# Side-chain requirements at an antibody interface with a Paraburkholderia type VI secretion protein

## The covered surface

The antibody covers a patch formed by two stretches of its target, a type VI secretion protein from Paraburkholderia sp. One is a loop rich in acidic and polar residues. The other runs from a strand through a valine–proline turn into the next strand. All structures and binding outcomes described here are computed, not measured.

Target sequence: MAAVCLAGLGGCSMLFPSGDKVKWDELTLAASDEANNDSPVAVDVVFVTDKTLLARVAELPASKWFAVRGDLAATFPDSIRYQSWELVPGQRLVVPGEKLRGPRVAGVFVFADYSGPGANRVRVERFNGRLVVQLGDNAFSVSSVK

Starting Fv, heavy and light variable domains: VH: EVQLQESGPSLVKPSQTLSLTCSVTGDSSTNAPRSWIRKFPGNKLEYMGYIKYADETFYHPSLKSRISITRDTSKNQYYLQLNSVTTEDTATYYCARRYGYYWGQGTSVTVSS VL: DIVLTQSPATLSVTPGDSVSLSCRASQSVKRYLHWYQQKSHESPRLLIKYASIRRSGIPSRFSGSGSGTDFTLSINSVETEDFGMYFCQQAFGLLITFGGGTKLEIK

Backbone model:
Amino acid sequence: MAAVCLAGLGGCSMLFPSGDKVKWDELTLAASDEANNDSPVAVDVVFVTDKTLLARVAELPASKWFAVRGDLAATFPDSIRYQSWELVPGQRLVVPGEKLRGPRVAGVFVFADYSGPGANRVRVERFNGRLVVQLGDNAFSVSSVK
Amino acid sequence: EVQLQESGPSLVKPSQTLSLTCSVTGDSSTNAPRSWIRKFPGNKLEYMGYIKYADETFYHPSLKSRISITRDTSKNQYYLQLNSVTTEDTATYYCARRYGYYWGQGTSVTVSS
Amino acid sequence: DIVLTQSPATLSVTPGDSVSLSCRASQSVKRYLHWYQQKSHESPRLLIKYASIRRSGIPSRFSGSGSGTDFTLSINSVETEDFGMYFCQQAFGLLITFGGGTKLEIK
Repeated sequence: MAAVCLAGLGGCSMLFPSGDKVKWDELTLAASDEANNDSPVAVDVVFVTDKTLLARVAELPASKWFAVRGDLAATFPDSIRYQSWELVPGQRLVVPGEKLRGPRVAGVFVFADYSGPGANRVRVERFNGRLVVQLGDNAFSVSSVK
Repeated sequence: EVQLQESGPSLVKPSQTLSLTCSVTGDSSTNAPRSWIRKFPGNKLEYMGYIKYADETFYHPSLKSRISITRDTSKNQYYLQLNSVTTEDTATYYCARRYGYYWGQGTSVTVSS
Repeated sequence: DIVLTQSPATLSVTPGDSVSLSCRASQSVKRYLHWYQQKSHESPRLLIKYASIRRSGIPSRFSGSGSGTDFTLSINSVETEDFGMYFCQQAFGLLITFGGGTKLEIK
């Protein structure tokens, strides 16, 4: 469907929704028995609706995201939202997909607050099926399973 | 298999220093905090403190003036030193990994003149 | 200091009974609460970590629940090897502390 722009009347994006709808059936978070040196780990799923802010969030390591997330969400309340969980080693948690619904996204990231090095950030590429976050000993992975 | 084993004297006189060794096998003494825990007569457990990577330590506030936890990585051992002991320090002493994921066998120490 | 109060102090049961042991914290420790078993002449053994995560190798009859200030260790169908002392421990505060213990004994 082609966008129609009218000069002096407003932006084209208001006529045609952009971004992807989040349609996961569920989110599974699973932590290995020795995850994060047998220590709790915070996990944020971050929903970004604005392409400009997407580029900014894409540059943040988890350590910075967790430090600034409150300020970012307060500054950009219509563009960034997140949901948070804390996993202890050995824990498995299933979140119904209904709890993850929201406005169309330009992108989604998962951050995990590991104490070790690395960005600890994964960009989510698929928005349907079962989203799985596997928290390993010193790193995590994100996958989507039908 | 991870194993922790305490060694040291079973009898110490008041005012002396209690010194104990924890020997670690099947694991590196530097891959997690290494702690000392004691059990008093009457089944009261007390977490005494730990040593972690870079020899960073934490000590129970009531023991801070007289406790020292140290490590020798070449021997895969760590140590408890408790100065100026009294009969109130009579207990079974355990070395442990972190909060208590693994425990040693324990060594009974009596402080008596 | 975060005080952990275990109740009852002693619990007398017949093998096959199901029991619940209580641990109450003086302030929230979130899920950072661990359960240990200590039999006579043995070292403590970690049963449940982080309130509800059973350590590998621990029988499924042991389970833990709770968060914040109120925690429960449940033993479904007590076996003869289960008699002994049970301790809770919080590792939320900088100073780790233990409860006073519950003795599980044969009636």

Residues are numbered sequentially along each chain, not by an antibody convention. The acidic loop presents target Asp33, Glu34, Asn37, Asp38, Ser39 and Pro40, and the second stretch spans Glu86 to Gln91. Each design applies an edit to the incumbent, the best design so far.

## Light-chain CDR1

The light-chain Y32P variant is predicted to bind less well than the incumbent, here the starting Fv. Tyr32 lies against target Pro40 and hydrogen-bonds to Glu86, spanning both stretches. Proline has neither its reach nor its hydroxyl and also constrains the backbone, although the variant cannot be placed reliably enough to show what matters.

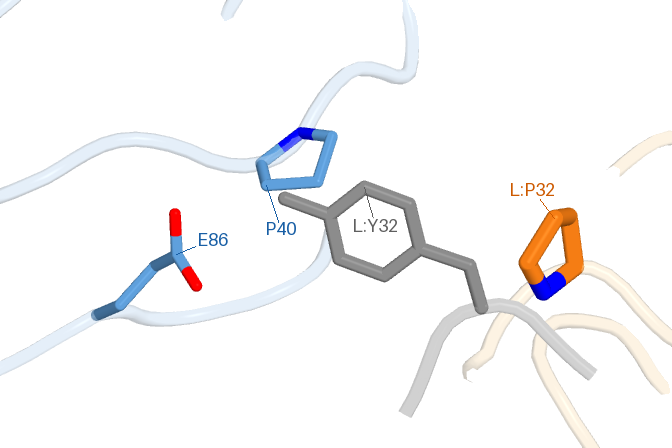
Light-chain Y32P near target Pro40 and Glu86, with the old side chain in gray, the new one in orange and target residues in blue. These views use one predicted model apiece and draw its polar contacts as dashes; the description keeps to bonds found in a majority of the models.

Light-chain Y32I, by contrast, seems to leave predicted complex formation about unaffected. Isoleucine cannot reproduce the hydrogen bond to target Glu86 either, which suggests that proline's penalty owes more to its rigidity or small size. This placement is also uncertain, so the inference is tentative. Tyr32 stays.

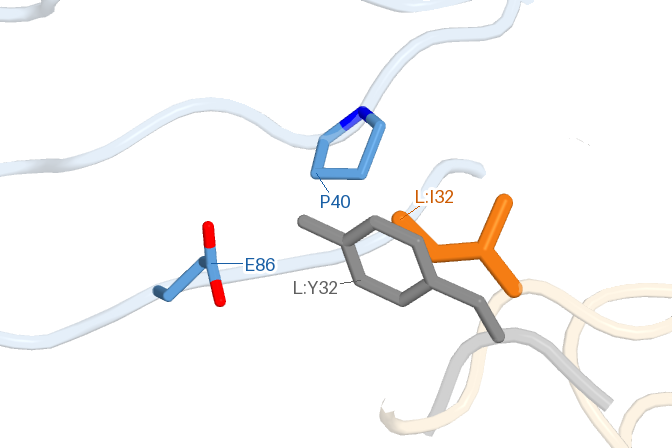
Light-chain Y32I with target Pro40 and Glu86.

## The heavy chain and the acidic loop

In the heavy-chain P33D variant, predicted recognition of the target improves on the incumbent. This CDR1 proline has no steady contact, and the aspartate only grazes target Asn37. More changes elsewhere: heavy-chain Arg97 gains a salt bridge to target Asp38, and heavy-chain Tyr101 settles against Glu34 and Asp38. Meanwhile, heavy-chain Tyr99 loses its hydrogen bond to Asp38, and light-chain Lys30 and Lys49 lose salt bridges to Glu86 and Asp38, respectively.

The benefit may therefore be indirect, with the removal of proline letting the neighboring loops sit differently. This design becomes the incumbent.

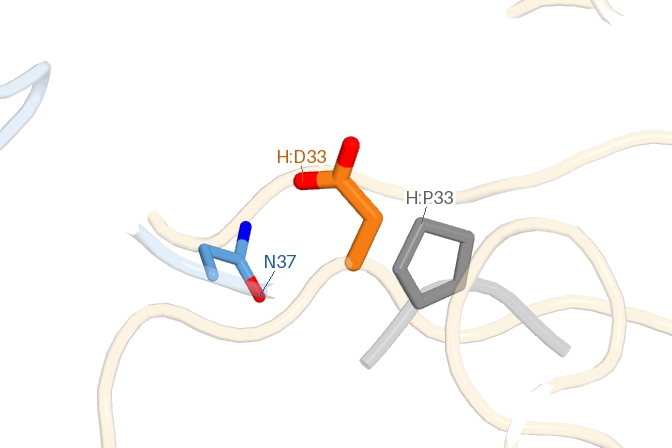
Heavy-chain P33D beside target Asn37.

Heavy-chain Y102N, in CDR3, gives a far worse prediction than the incumbent. Tyr102 both hydrogen-bonds to target Glu34 and rests against it, whereas the variant has no dependable binding geometry. Asparagine can donate hydrogen bonds, but probably lacks the length and flat surface needed here.

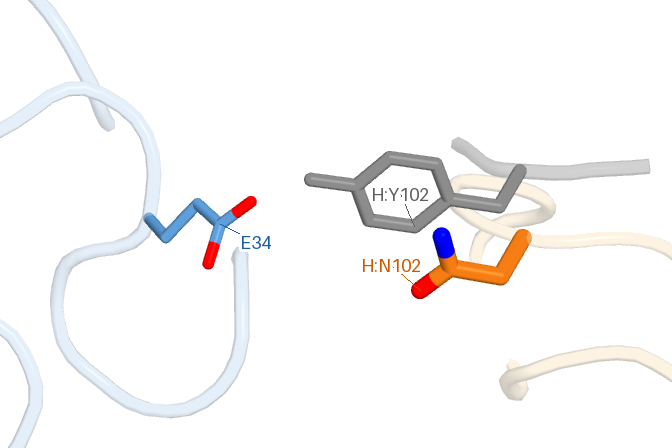
Heavy-chain Y102N with target Glu34.

When heavy-chain N31S is applied in CDR1, binding is expected to remain about the same. The backbone at this position hydrogen-bonds to target Asn37 with either residue, which may explain the tolerance. Serine adds a side-chain hydrogen bond to Asn37 without evident benefit, and the edit is not retained.

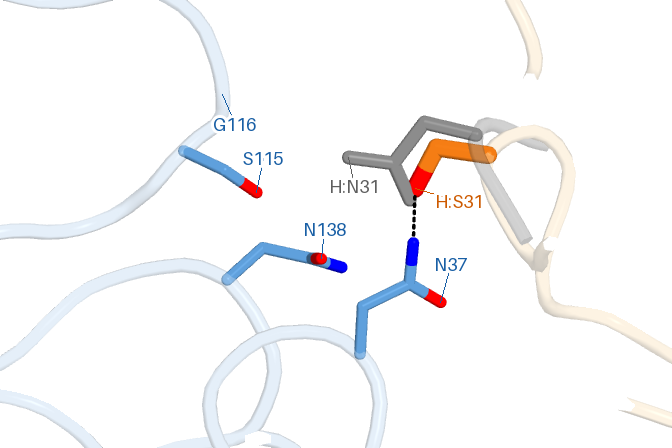
Heavy-chain N31S with target Asn37, Ser115, Gly116 and Asn138.

Heavy-chain R97N is predicted to bind far more loosely than the incumbent. From the base of CDR3, Arg97 forms salt bridges with target Glu34 and Asp38. The shorter, neutral asparagine cannot balance these carboxylates, a plausible reason why no convincing complex emerges.

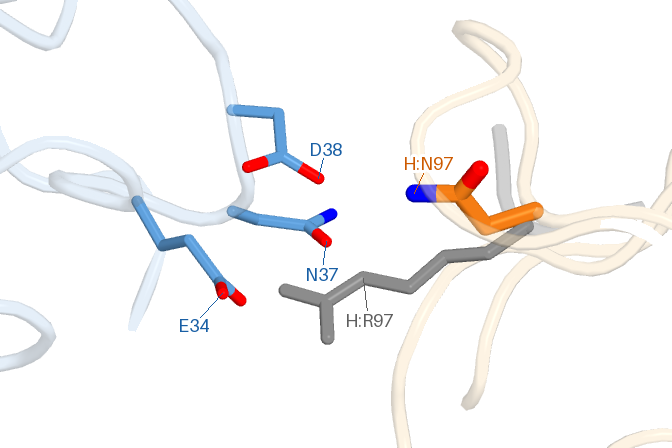
Heavy-chain R97N, laid onto the earlier design's pose, with target Glu34, Asn37 and Asp38.

The neighboring heavy-chain R98L variant parallels the incumbent in predicted binding. Arg98 leans on target Asp38 and hydrogen-bonds to Ser39, while leucine lies against Asn37 and Asp38. The salt bridge from heavy-chain Arg97 to Asp38 also disappears, as does a hydrogen bond from light-chain Arg31 to target Gln91. Nonpolar contact may compensate for these losses, and a charge at position 98 appears dispensable. The incumbent stands.

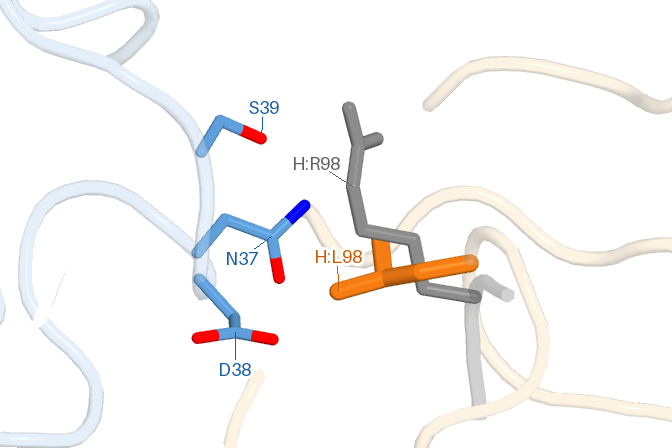
Heavy-chain R98L with target Asn37, Asp38 and Ser39.

Relative to the incumbent, heavy-chain Y102S seems to disfavor the modelled complex, though less severely than asparagine does. Serine keeps a hydroxyl but holds it close to the backbone, with no ring to cover target Glu34. Its placement is unreliable, leaving the difference from asparagine unexplained. Both results suggest that polarity alone does not replace this tyrosine.

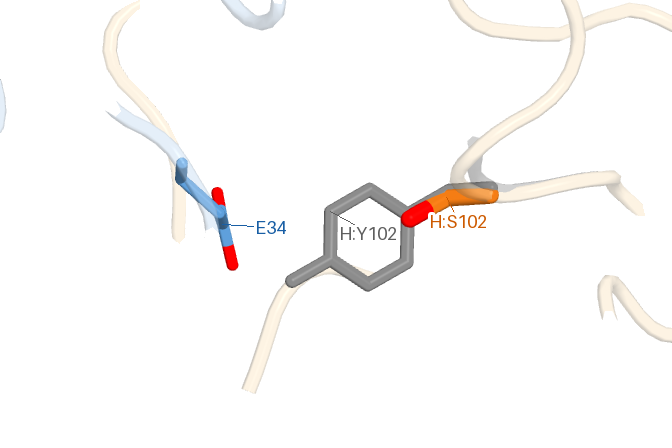
Heavy-chain Y102S, laid onto the earlier design's pose, with target Glu34.

In the heavy-chain R97T variant, predicted recognition is far poorer than in the incumbent, and the binding geometry is unresolved. Threonine is short, branched and uncharged, so it cannot replace the salt bridges to target Glu34 and Asp38. As with asparagine, lost charge and reach are the likely causes.

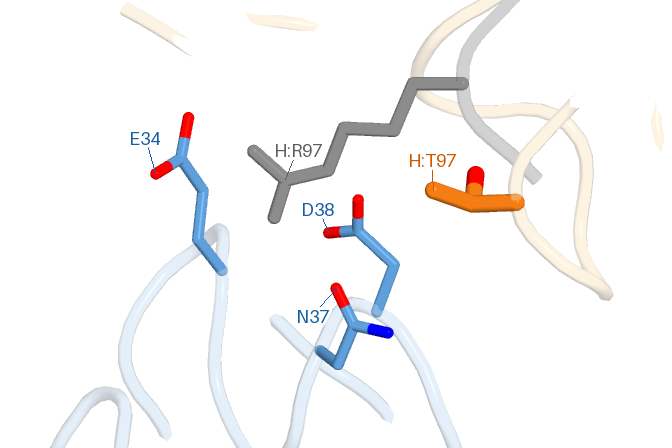
Heavy-chain R97T with target Glu34, Asn37 and Asp38.

Heavy-chain Y99H, also in CDR3, gives a better prediction than the incumbent. Both rings rest against target Asp38, and heavy-chain Tyr101 now gains contact with target Asp33. The smaller, polar imidazole may suit the acidic surface while letting its neighbor approach more closely, although the contacts do not establish this. The new incumbent carries heavy-chain P33D/Y99H.

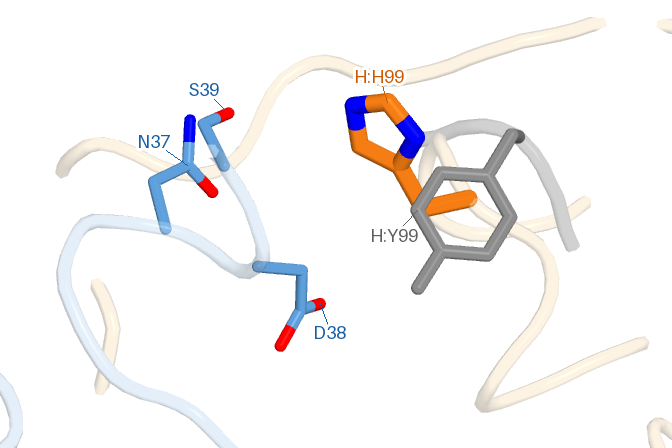
Heavy-chain Y99H with target Asn37, Asp38 and Ser39.

## The strands and the interface margin

When light-chain I53R is applied in CDR2, binding is expected to weaken greatly. Ile53 nestles against target Val88, Gly90 and Gln91, and the arginine variant yields no trustworthy arrangement. A long, charged side chain probably fits poorly on this uncharged turn, however well arginine suits the acidic loop.

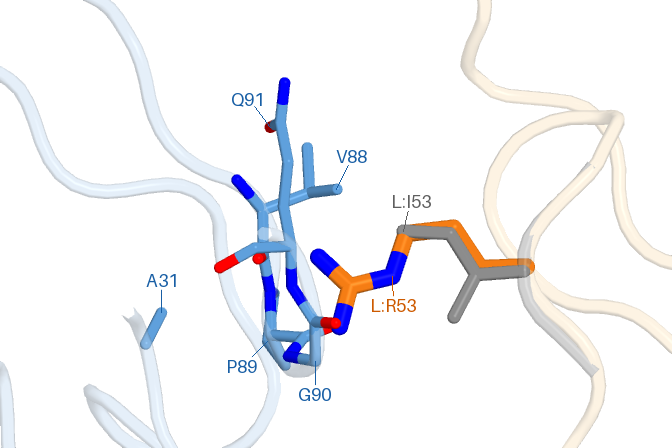
Light-chain I53R, laid onto the earlier design's pose, with target Ala31, Val88, Pro89, Gly90 and Gln91.

Heavy-chain F58Y, in CDR2, is predicted to bind on a par with the incumbent. Neither ring makes steady contact with the target, so the added hydroxyl has no evident partner there. A hydrogen bond from light-chain Lys49 to the backbone of target Pro89 is lost at no apparent cost. Phe58 remains.

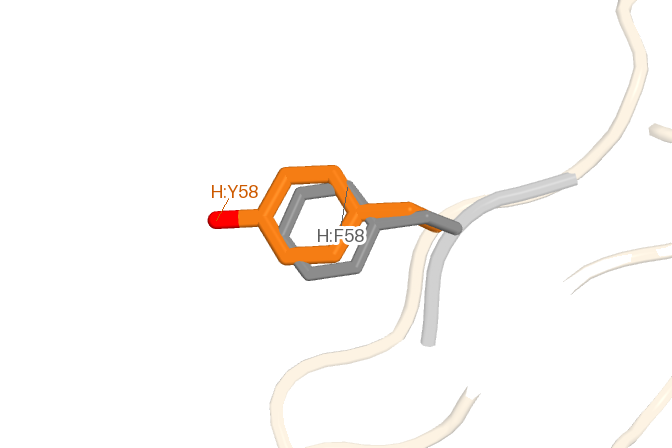
Heavy-chain F58Y, with no target residue close enough to be drawn.

The light-chain R31Y variant also matches the incumbent in predicted binding. In CDR1, Arg31 forms a salt bridge with target Glu86, hydrogen-bonds to that residue's backbone and to Gln91, and lies against Val88. Tyrosine offers a hydrogen bond to Glu86 and keeps the Val88 contact, which seems sufficient without the charge. The edit is not carried forward.

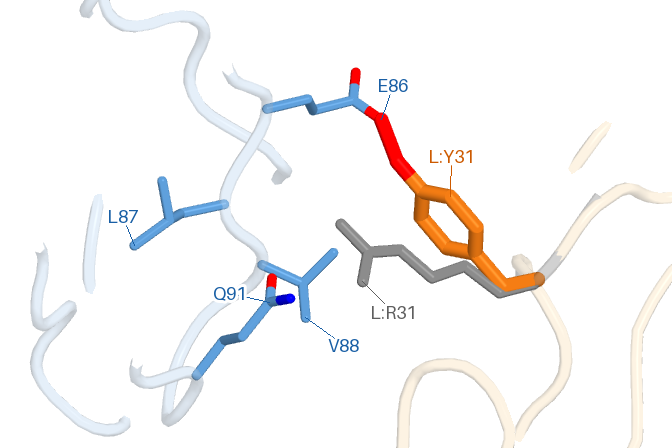
Light-chain R31Y with target Glu86, Leu87, Val88 and Gln91.

Light-chain R31V likewise seems to leave predicted complex formation unaffected. Yet valine makes no steady target contact, and light-chain Tyr32 no longer rests against target Glu86. The tolerance of tyrosine thus need not reflect its preserved contacts: position 31 appears to contribute little overall, however well connected arginine looks. The incumbent keeps Arg31.

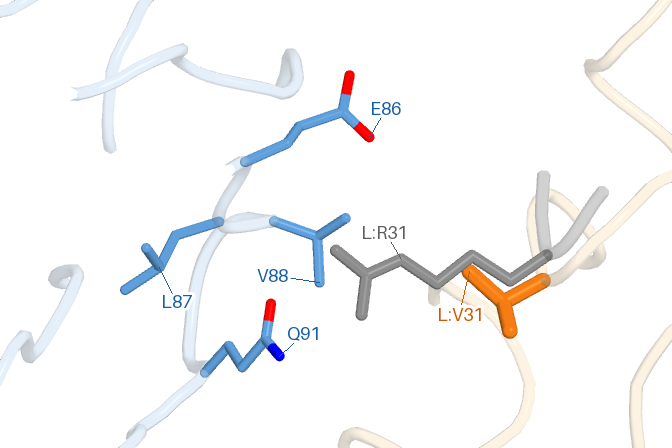
Light-chain R31V with target Glu86, Leu87, Val88 and Gln91.

## The CDR3 loops

In the heavy-chain R97H variant, predicted recognition is far poorer than in the incumbent. The salt bridges to target Glu34 and Asp38 vanish, and histidine finds no steady partner. The binder shifts, and heavy-chain Tyr101 loses its hydrogen bond to the backbone of target Asp33. Shorter than arginine and mostly neutral at physiological pH, histidine apparently shares the shortcomings of asparagine and threonine.

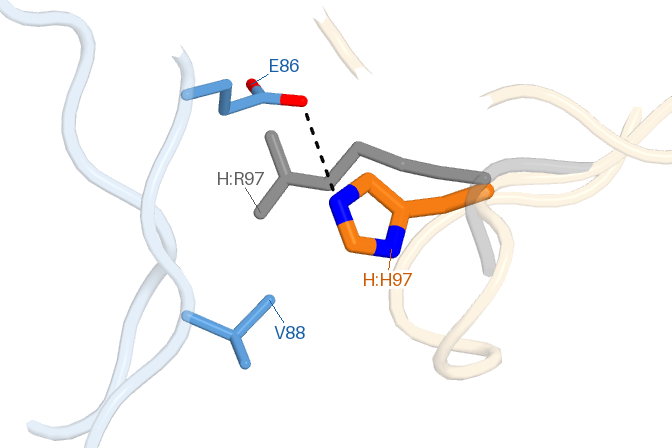
Heavy-chain R97H, with the old binder laid onto the new pose and target Glu86 and Val88 drawn.

Light-chain I96F, in CDR3, gives a better prediction than the incumbent and is retained. Neither residue touches the target steadily, so the contacts do not explain the gain. This part of the loop commonly faces the heavy chain, and a larger ring might support the pairing of the domains, but that is conjecture.

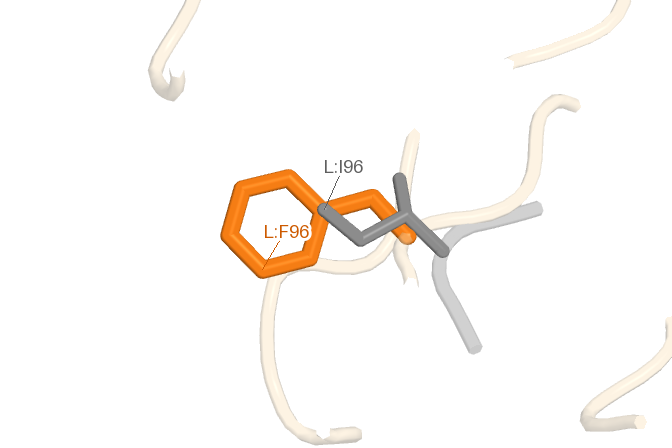
Light-chain I96F, with no target residue close enough to be drawn.

## What the target asks of a binder

The best design overall combines heavy-chain P33D/Y99H with light-chain I96F. It is predicted to bind far better than the starting Fv, with moderate confidence in the modelled interface.

Final Fv: VH: EVQLQESGPSLVKPSQTLSLTCSVTGDSSTNADRSWIRKFPGNKLEYMGYIKYADETFYHPSLKSRISITRDTSKNQYYLQLNSVTTEDTATYYCARRHGYYWGQGTSVTVSS VL: DIVLTQSPATLSVTPGDSVSLSCRASQSVKRYLHWYQQKSHESPRLLIKYASIRRSGIPSRFSGSGSGTDFTLSINSVETEDFGMYFCQQAFGLLFTFGGGTKLEIK

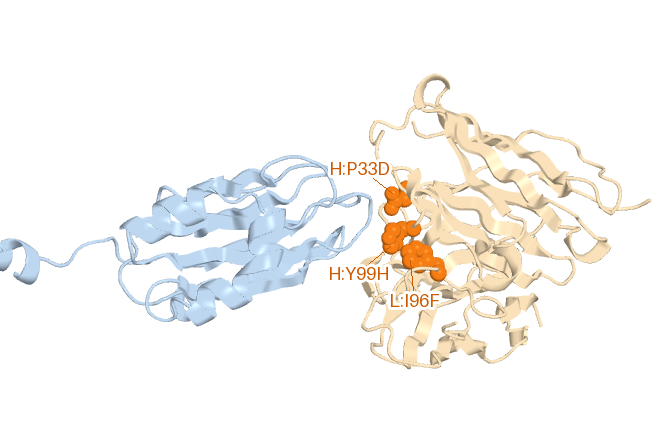
The final complex, with the target in pale blue, the binder in pale orange and side chains that differ from the start as orange spheres.

At the acidic loop, the predictions favor a long, positive side chain at heavy-chain position 97, facing target Glu34 and Asp38, and a tyrosine at 102 to cover and hydrogen-bond to Glu34. They also favor heavy-chain Asp33 and His99, which in the final model hydrogen-bond to target Asn37 and Ser39, respectively.

At the turn, they favor the compact, nonpolar light-chain Ile53 against target Gly90 and Gln91. Away from the target, they prefer phenylalanine to isoleucine at light-chain position 96. Heavy-chain Tyr101 and light-chain Lys49 engage target Asp33, and light-chain Tyr50 covers Pro40, Val88 and Pro89, but these residues are never varied, so their importance is untested.

Heavy-chain positions 31, 58 and 98 and light-chain position 31 tolerate the substitutions tried. The predictions argue against shorter, neutral residues at heavy-chain 97, small polar ones at heavy-chain 102, arginine at light-chain 53 and proline at light-chain 32.